The target is the ribonuclease VapC from Halobacteria.

Target sequence: MRVFLDTNVFVAAVTSEAEHGPVAVELLDEDHEFVTSLLNLMEMRTVLTKKRRLETERADGIEDEVRSGVEVVVPDASDLRDANALQRETYLYPMGCVILACADGCDATLASFDAELVENGAVTPQSVVED

Starting binder: SSEERREELLATATRLIEELVKENDVDPDFVEIVAHLMAIADEIPEEVALDFLEEVLEDNDVSPEVTEAIRSVVRDFFEEVQ

This is the structural model for those sequences.
């Protein structure tokens, strides 16, 4: 299937998070068409270097690995219009609306550990690996 | 032509964004994001573009001063091309 990866999937896998790390690694090892947005990569870079304190060279290597296996997109005009509509219709935070709209715009299922995204149309990584 | 004028305005605005990003140690990928927004200016309302820009800059811990400077360049571009 086409699976759009939220930032928290990459971070869980790379930092070996106790709860989410194993399922994130399992999802990434499955044979899917993986997609993410440039916004997600920018957030990953920030999380890895600023919050998880990885050295810049290691974070760069991780990003290179992601880019080699994951298609990277930028939200187009229709995605931004749809995100704005979602923001008016739901209580979902603005960047969540953008990510959901972007995933829908490239015909991908958004996989995320974020409960608010799952409540608004994303699926958990666990639900993807159990299929 | 109006296409040539639009391309010249886009190039000029993009160089201003490059300078702001470099001078303020903002993630250089913001140049691509902002240039993309300006390139699709005839496809989205100005308000939608500016709201998106503010949210993405805030999510990446860009200061309010730098955010307003970047937003001002984008706003001026939208108003020049419409």
């Amino acid at each position: 299937m086409r699976v759009f990866l939220d930032t928290n999937v990459f971070v869980a896998a790379v930092t070996s998070e106790a709860e989410h790390g194993p399922v994130a690694v399992e999802l990434l090892d499955e044979d899917h068409e993986f997609v993410t947005s440039l916004l997600n990569l920018m957030e990953m870079r920030t999380v890895l270097t600023k919050k998880r304190r990885l050295e810049t060279e290691r974070a760069d290597g991780i990003e290179d690995e992601v880019r080699s296996g994951v298609e990277v997109v930028v939200p187009d005009a229709s995605d931004l219009r749809d995100a704005n509509a979602l923001q008016r219709e739901t209580y979902l935070y603005p960047m969540g609306c953008v990510i959901l709209a972007c995933a829908d715009g490239c015909d991908a299922t958004l996989a995320s550990f974020d409960a608010e995204l799952v409540e608004n149309g994303a699926v958990t990584p666990q639900s993807v690996v159990e299929d | 032509s109006s296409e040539e004028r639009r391309e010249e305005l886009l190039a000029t605005a993009t160089r201003l964004i490059e300078e702001l990003v470099k001078e303020n140690d903002v993630d250089p990928d913001f140049v691509e994001i902002v240039a993309h927004l300006m390139a699709i200016a005839d496809e989205i309302p100005e308000e939608v573009a500016l709201d998106f820009l503010e949210e993405v800059l805030e999510d990446n811990d860009v200061s309010p001063e730098v955010t307003e400077a970047i937003r001002s360049v984008v706003r001026d571009f939208f108003e020049e091309v419409q």

All structures and effects described here come from prediction, not measurement, and real binding may differ.

## Mutant 1: F30L

Owing to F30L, the predicted complex strengthens. Position 30, in the binder's second helix, rests against the target's M42 both before and after. Leucine may fit beside that flexible methionine more easily than a rigid ring does, but the contacts alone don't explain the gain. Indeed, the binder's I33 loses the target's M42, and its D59 loses the target's M95. This mutant becomes the running best.

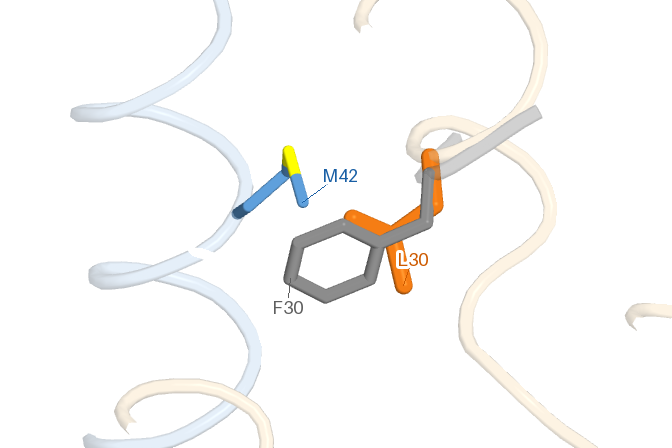
F30L beside the target's M42, with the old side chain in gray, the new one in orange and target residues in blue. Here and below, any dashes link polar atoms that lie close in one sampled model; only those that persist from model to model count as bonds in the text.

## Mutant 2: R6K and H36K

R6K with H36K likely disfavors complex formation, and strongly. The binder can no longer be placed reliably, so there are no new contacts to read. R6, in helix 1, has no lasting contact with the target, whereas H36, in helix 2, lies against the target's V74 and hydrogen-bonds to the backbone of P75. That makes position 36 the more natural suspect, though the pair doesn't separate the two. Neither mutation is kept.

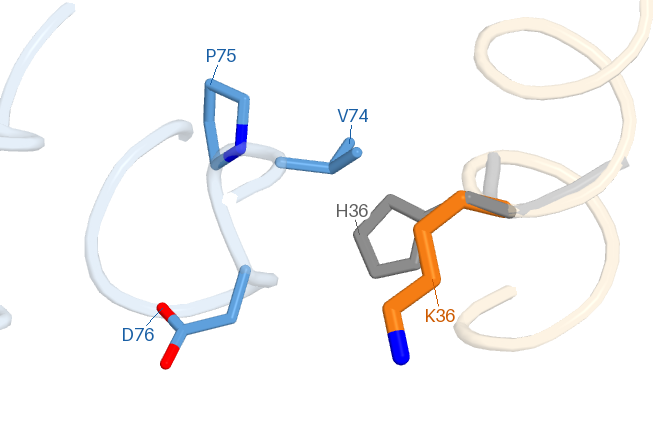
H36K, with the mutant laid onto the earlier design's pose, near the target's V74, P75 and D76.

## Mutant 3: E32T and F52Y

Now, when it comes to E32T and F52Y, predicted binding gets better. Threonine keeps position 32 against the target's L38 while removing a charge from beside that leucine. In helix 3, tyrosine occupies the same hydrophobic patch as phenylalanine did, formed by the target's L39, L80 and V98, and the binder's E55 picks up the target's M95. The mutated positions keep their partners, so the benefit may be a subtler matter of fit, and I can't assign it to either one. Both go into the running best.

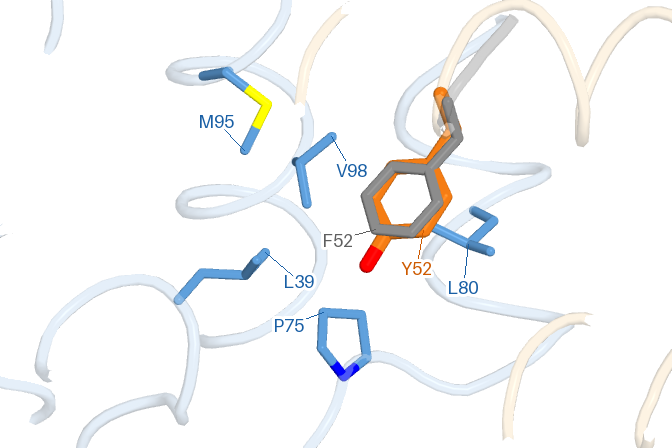
F52Y among the target's L39, P75, L80, M95 and V98.

## Mutant 4: H36K and N60I

It seems that the H36K, N60I mutant binds far less strongly than the running best in the prediction. The binder shifts on the target. Where H36 meets the target's V74 and D76, K36 lies against L80 instead. N60, in helix 3, only grazes the target's M42, and I60 finds no stable partner. The binder's E43 and I44 both come away from the target's A77, and E43 loses its backbone hydrogen bond with R81. The cost plausibly comes from this displacement, and both mutations are dropped.

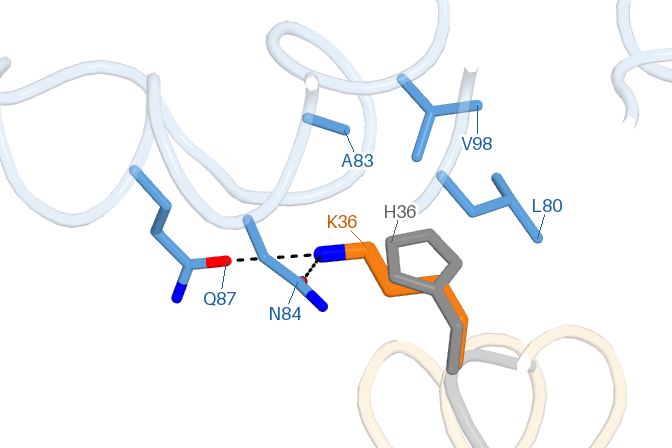
H36K, with the old binder laid onto the new pose, near the target's L80, A83, N84, Q87 and V98.

## Mutant 5: E55N

Owing to E55N, little changes: the modelled complex holds about as well as before. The shorter, neutral asparagine sits against the target's P94 and M95 just as the glutamate does. This helix 3 position apparently doesn't need its negative charge, which makes sense beside two nonpolar partners. The running best keeps E55.

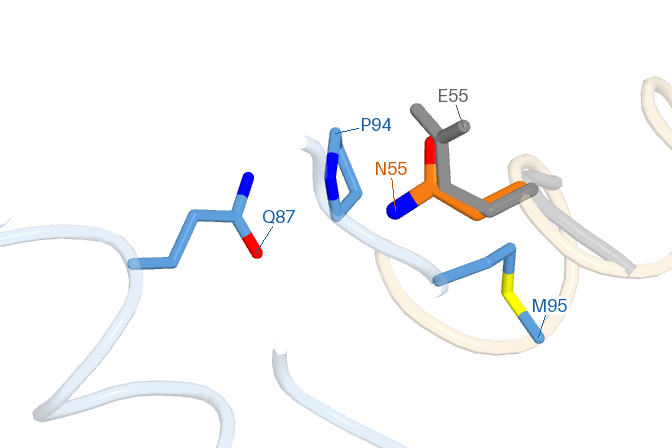
E55N beside the target's Q87, P94 and M95.

## Mutant 6: L30K, T32R, Y52F and N60S

The combination of L30K, T32R, Y52F and N60S likely works heavily against complex formation. K30 still reaches the target's M42, but brings a charge to a hydrophobic contact. R32 gives up the target's L38 and ends up near R67, positive against positive. F52 keeps the tyrosine's partners, and S60 trades a glancing contact with the target's M42 for one with K50. The binder's D27 and V56 also lose the target's M42 and M95, respectively. I suspect the two new positive charges, though neither is tested alone. None of the four is kept.

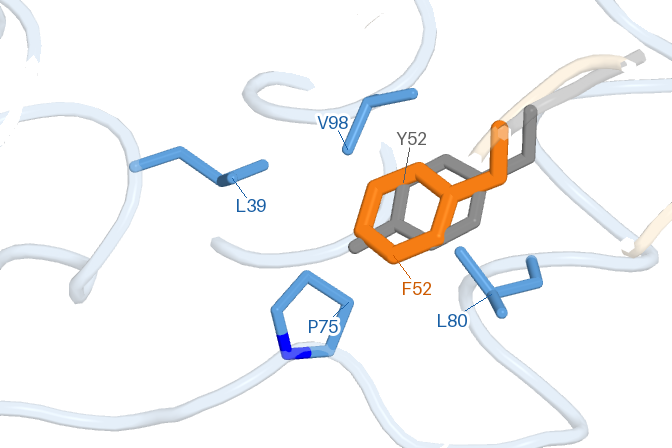
Y52F among the target's L39, P75, L80 and V98.

## Mutant 7: H36N and L37W

When it comes to H36N and L37W, the expected binding gets much worse. N36 holds the target's V74 but loses D76. Next along helix 2, L37 only brushes the target's L80, while tryptophan settles against it and hydrogen-bonds to the P75 backbone. The binder's Y52 gains hydrogen bonds to the target's Q87 and A83 backbone but leaves L39, and the binder's E43 leaves A77. Perhaps the bulky indole pushes Y52 out of place, and new hydrogen bonds don't repay the lost hydrophobic contact. The running best stands.

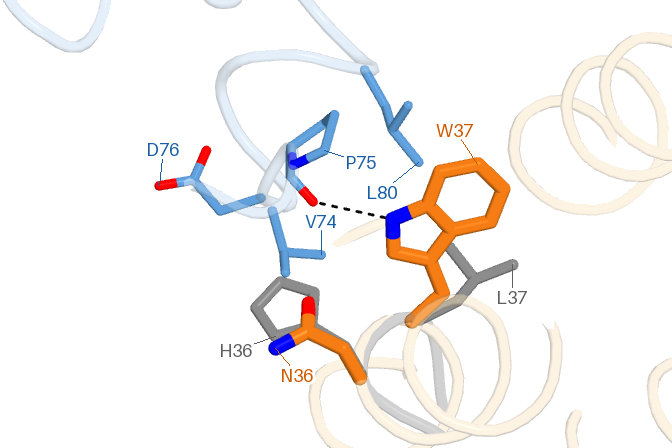
H36N and L37W near the target's V74, P75, D76 and L80.

## Mutant 8: D27N

The D27N mutant seems, in the prediction, to bind about as strongly as the running best. D27, in the loop before helix 2, touches the target's M42 and forms a salt bridge with R45. Asparagine only skims both, while the binder's I33 regains M42. The bridge therefore looks dispensable, as exposed ion pairs often are because water competes for them. D27 stays.

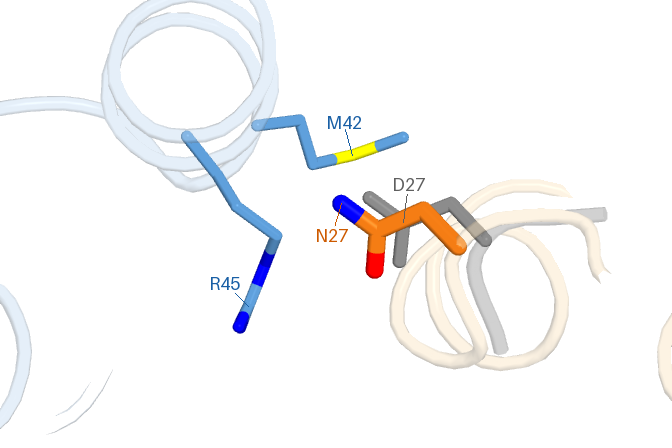
D27N beside the target's M42 and R45.

## Mutant 9: I33V, D59M, N60I and D61E

Owing to I33V, D59M, N60I and D61E together, the computed complex grows stronger. In helix 2, V33 keeps the target's L38 and L39 and adds M42. At the end of helix 3, D59 hardly reaches the target's M95, whereas methionine lies across the target's L39, E43 and M95. I60 now sits against the target's M42 and makes a backbone hydrogen bond with K50. In the following loop, D61 has no persistent partner, but the longer glutamate reaches the target's T46 and K50 and forms a salt bridge with K51.

The binder's E55 and V56 lose M95, yet the interface spreads, with nonpolar side chains on nonpolar surface and an acid beside lysines. That probably explains the gain, though the credit is shared, and N60I made no such contacts in mutant 4. All four enter the running best.

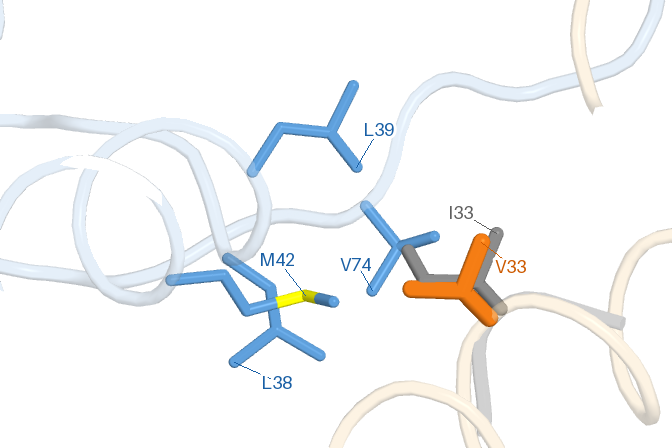
I33V among the target's L38, L39, M42 and V74.

## Mutant 10: D29K and I44A

D29K with I44A likely leaves complex formation largely unaffected. Early in helix 2, D29 forms salt bridges with the target's R45 and R67 but sits near the like-charged E63. Lysine reverses this, pairing with E63 and facing R45, while keeping L38 and M42 and adding L41. The binder's D27 also loses its bridge to R45. A44, in the loop after helix 2, no longer reaches the target's A77, although the binder's I40 and V48 gain D76 and L80, respectively. The target's mixed charges around position 29 seem to accommodate either sign. Neither mutation is carried forward.

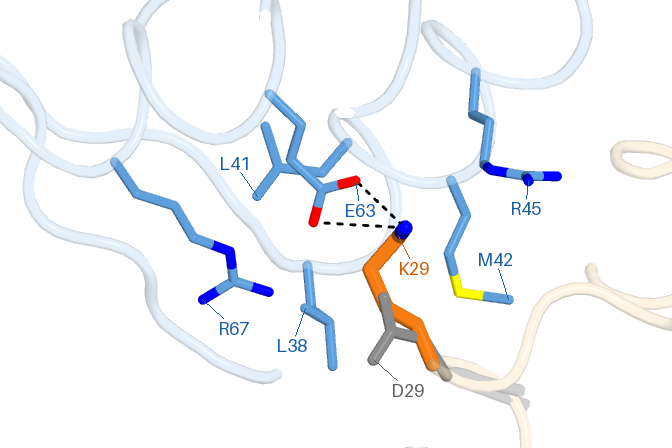
D29K among the target's L38, L41, M42, R45, E63 and R67.

## Mutant 11: D27N and H36K

As for D27N and H36K, predicted binding stays about where it was. K36 keeps the histidine's contact with the target's V74 and adds D76. N27 makes only light contact with the target's M42 and R45; both binder salt bridges to R45 go, as does I60's hydrogen bond with K50. H36K accompanied large losses in mutants 2 and 4, so its effect apparently depends on the surrounding sequence. Perhaps the broader interface now holds the binder in place. The running best is unchanged.

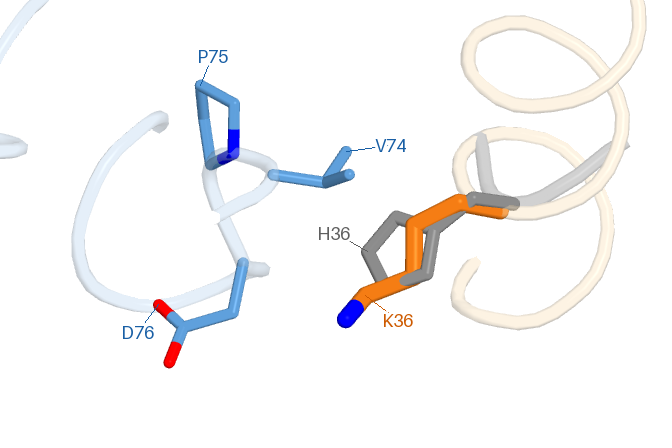
H36K beside the target's V74, P75 and D76.

## Mutant 12: E43F, E55A, M59R and I60D

It seems that the E43F, E55A, M59R, I60D mutant is far weaker than the running best in predicted binding. No trustworthy placement emerges, so I can only reason from the old contacts. The binder's E43, ending helix 2, meets the target's A77 and R81, and E55 meets P94. M59 and I60 cover the target's L39, M95 and M42, and putting charges on that greasy surface is a plausible cause, though not an isolated one. All four are discarded.

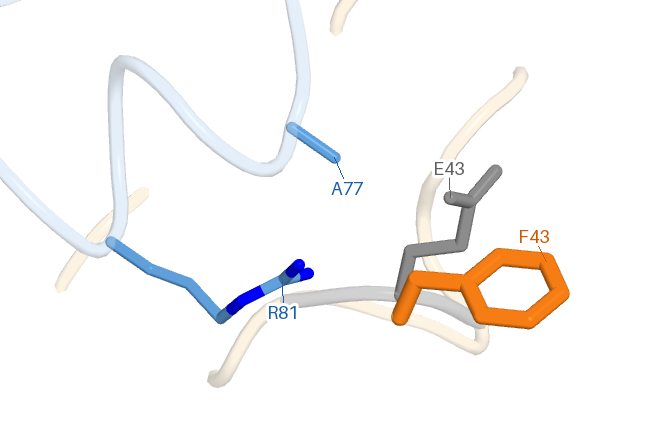
E43F, with the mutant laid onto the earlier design's pose, near the target's A77 and R81.

## Mutant 13: D29A, L30K, I44V and E55F

Owing to D29A, L30K, I44V and E55F, the predicted complex weakens sharply, and the binder's position becomes uncertain. Alanine can make neither D29's bridges to the target's R45 and R67 nor lysine's alternative with E63. L30K again charges a position facing the target's M42, as in mutant 6. The other two mutations alter residues touching the target's A77 and P94. Positions 29, 44 and 55 have each tolerated a different change, which points tentatively to K30. Nothing is kept.

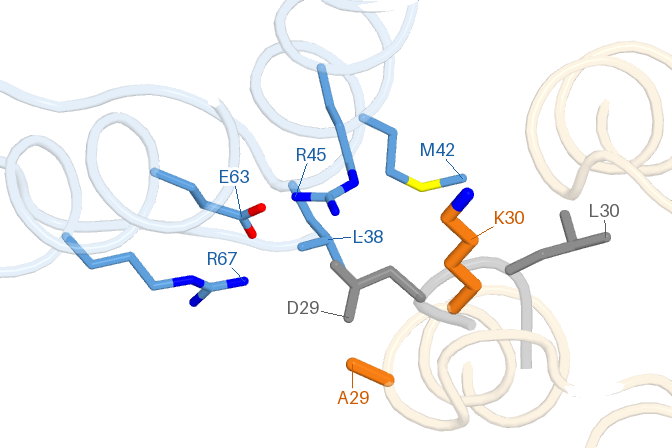
D29A and L30K near the target's L38, M42, R45, E63 and R67.

## Mutant 14: D27N and E55N

D27N with E55N likely makes little difference to complex formation. N27 again loosens from the target's M42 and R45, and the R45 bridges and the K50 hydrogen bond disappear. N55 keeps the target's P94 and adds M95, which the binder's V56 also gains and M59 loses. Each mutation was neutral alone earlier, and the pair suggests again that neither charge is essential. The running best stays.

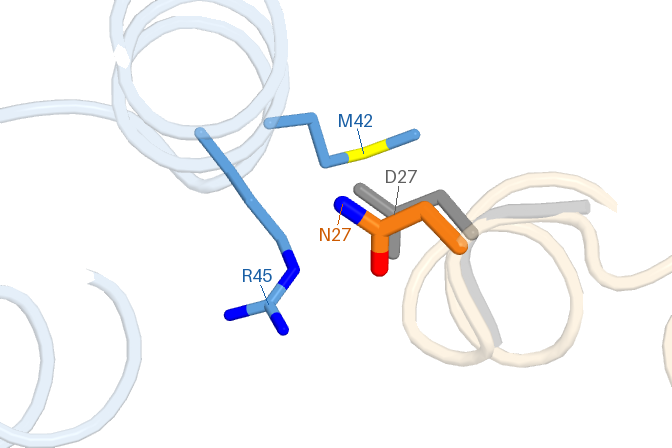
D27N next to the target's M42 and R45.

## Mutant 15: D27N and L30V

Now, with D27N and L30V, modelled binding remains about the same. N27 brings the same losses at the target's R45 and K50. The shorter V30 scarcely reaches the target's M42, and the binder's V33 slips off L38. A smaller nonpolar residue at position 30 thus seems acceptable even with less contact. Neither mutation is adopted.

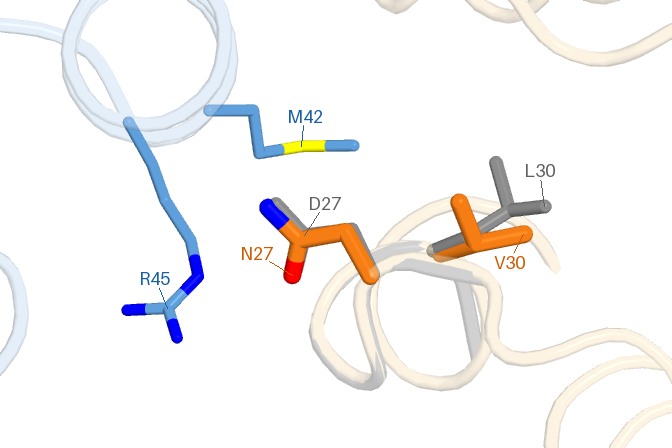
D27N and L30V beside the target's M42 and R45.

## Mutant 16: D27S, D29E, Y52M and E55K

The D27S, D29E, Y52M, E55K mutant seems, by prediction, to bind much less strongly than the running best. S27 loses the target's R45 and only grazes M42. E29 keeps the target's L38 and M42 but forms neither arginine bridge, while remaining near the like-charged E63. M52 retains the tyrosine's partners, though without a ring it may fill their patch less well, and K55 stays on the target's P94. The binder's H36 regains its bond to the P75 backbone, and V48 leaves the target's N84. Uncompensated repulsion at position 29 and a poorer fit at 52 are both plausible causes. These mutations are dropped.

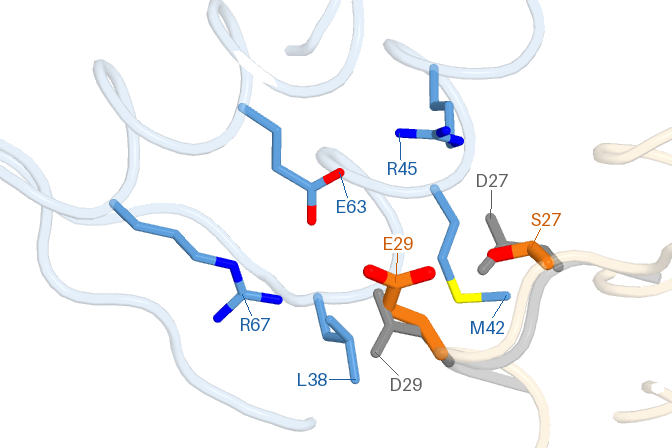
D29E and D27S near the target's L38, M42, R45, E63 and R67.

## What the target wants

The best design overall is mutant 9, which carries F30L, E32T, I33V, F52Y, D59M, N60I and D61E. It is predicted to bind far better than the start, with a confidently modelled interface.

Final binder: SSEERREELLATATRLIEELVKENDVDPDLVTVVAHLMAIADEIPEEVALDYLEEVLEMIEVSPEVTEAIRSVVRDFFEEVQ

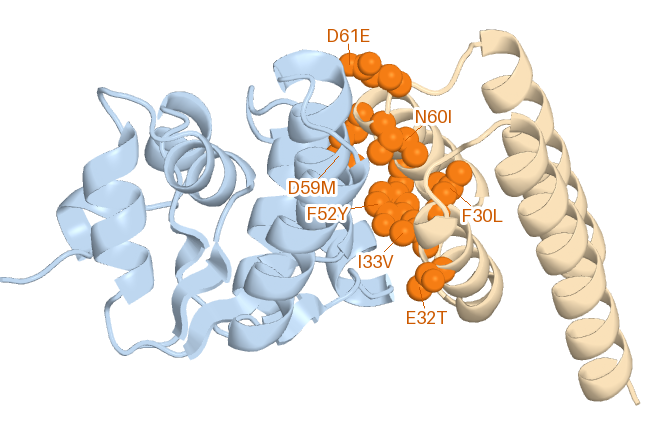
The whole final complex, with the target in pale blue, the binder in pale orange and side chains that differ from the start as orange spheres.

The predictions favor covering the target's L38, L39, M42 and M95 with uncharged, mostly aliphatic side chains: leucine at binder position 30, threonine at 32, valine at 33, methionine at 59 and isoleucine at 60. They favor an aromatic residue at 52, tyrosine in the best design, against the target's L39, L80 and V98, and a glutamate at 61 that reaches K51. Histidine is the safest choice at 36, beside the target's V74, while the binder's I40 and E43 hold the edge at A77. Among these, only F30L is shown to help on its own.

There is more freedom at the rim, where binder positions 27 and 55 accept asparagine, and lysine at 29 is tolerated together with alanine at 44. The changes to avoid, all inferred from combined mutations, are charges at 30, 59 or 60, arginine at 32 near the target's R67, tryptophan at 37, loss of the ring at 52, and a residue at 29 left without a salt-bridge partner.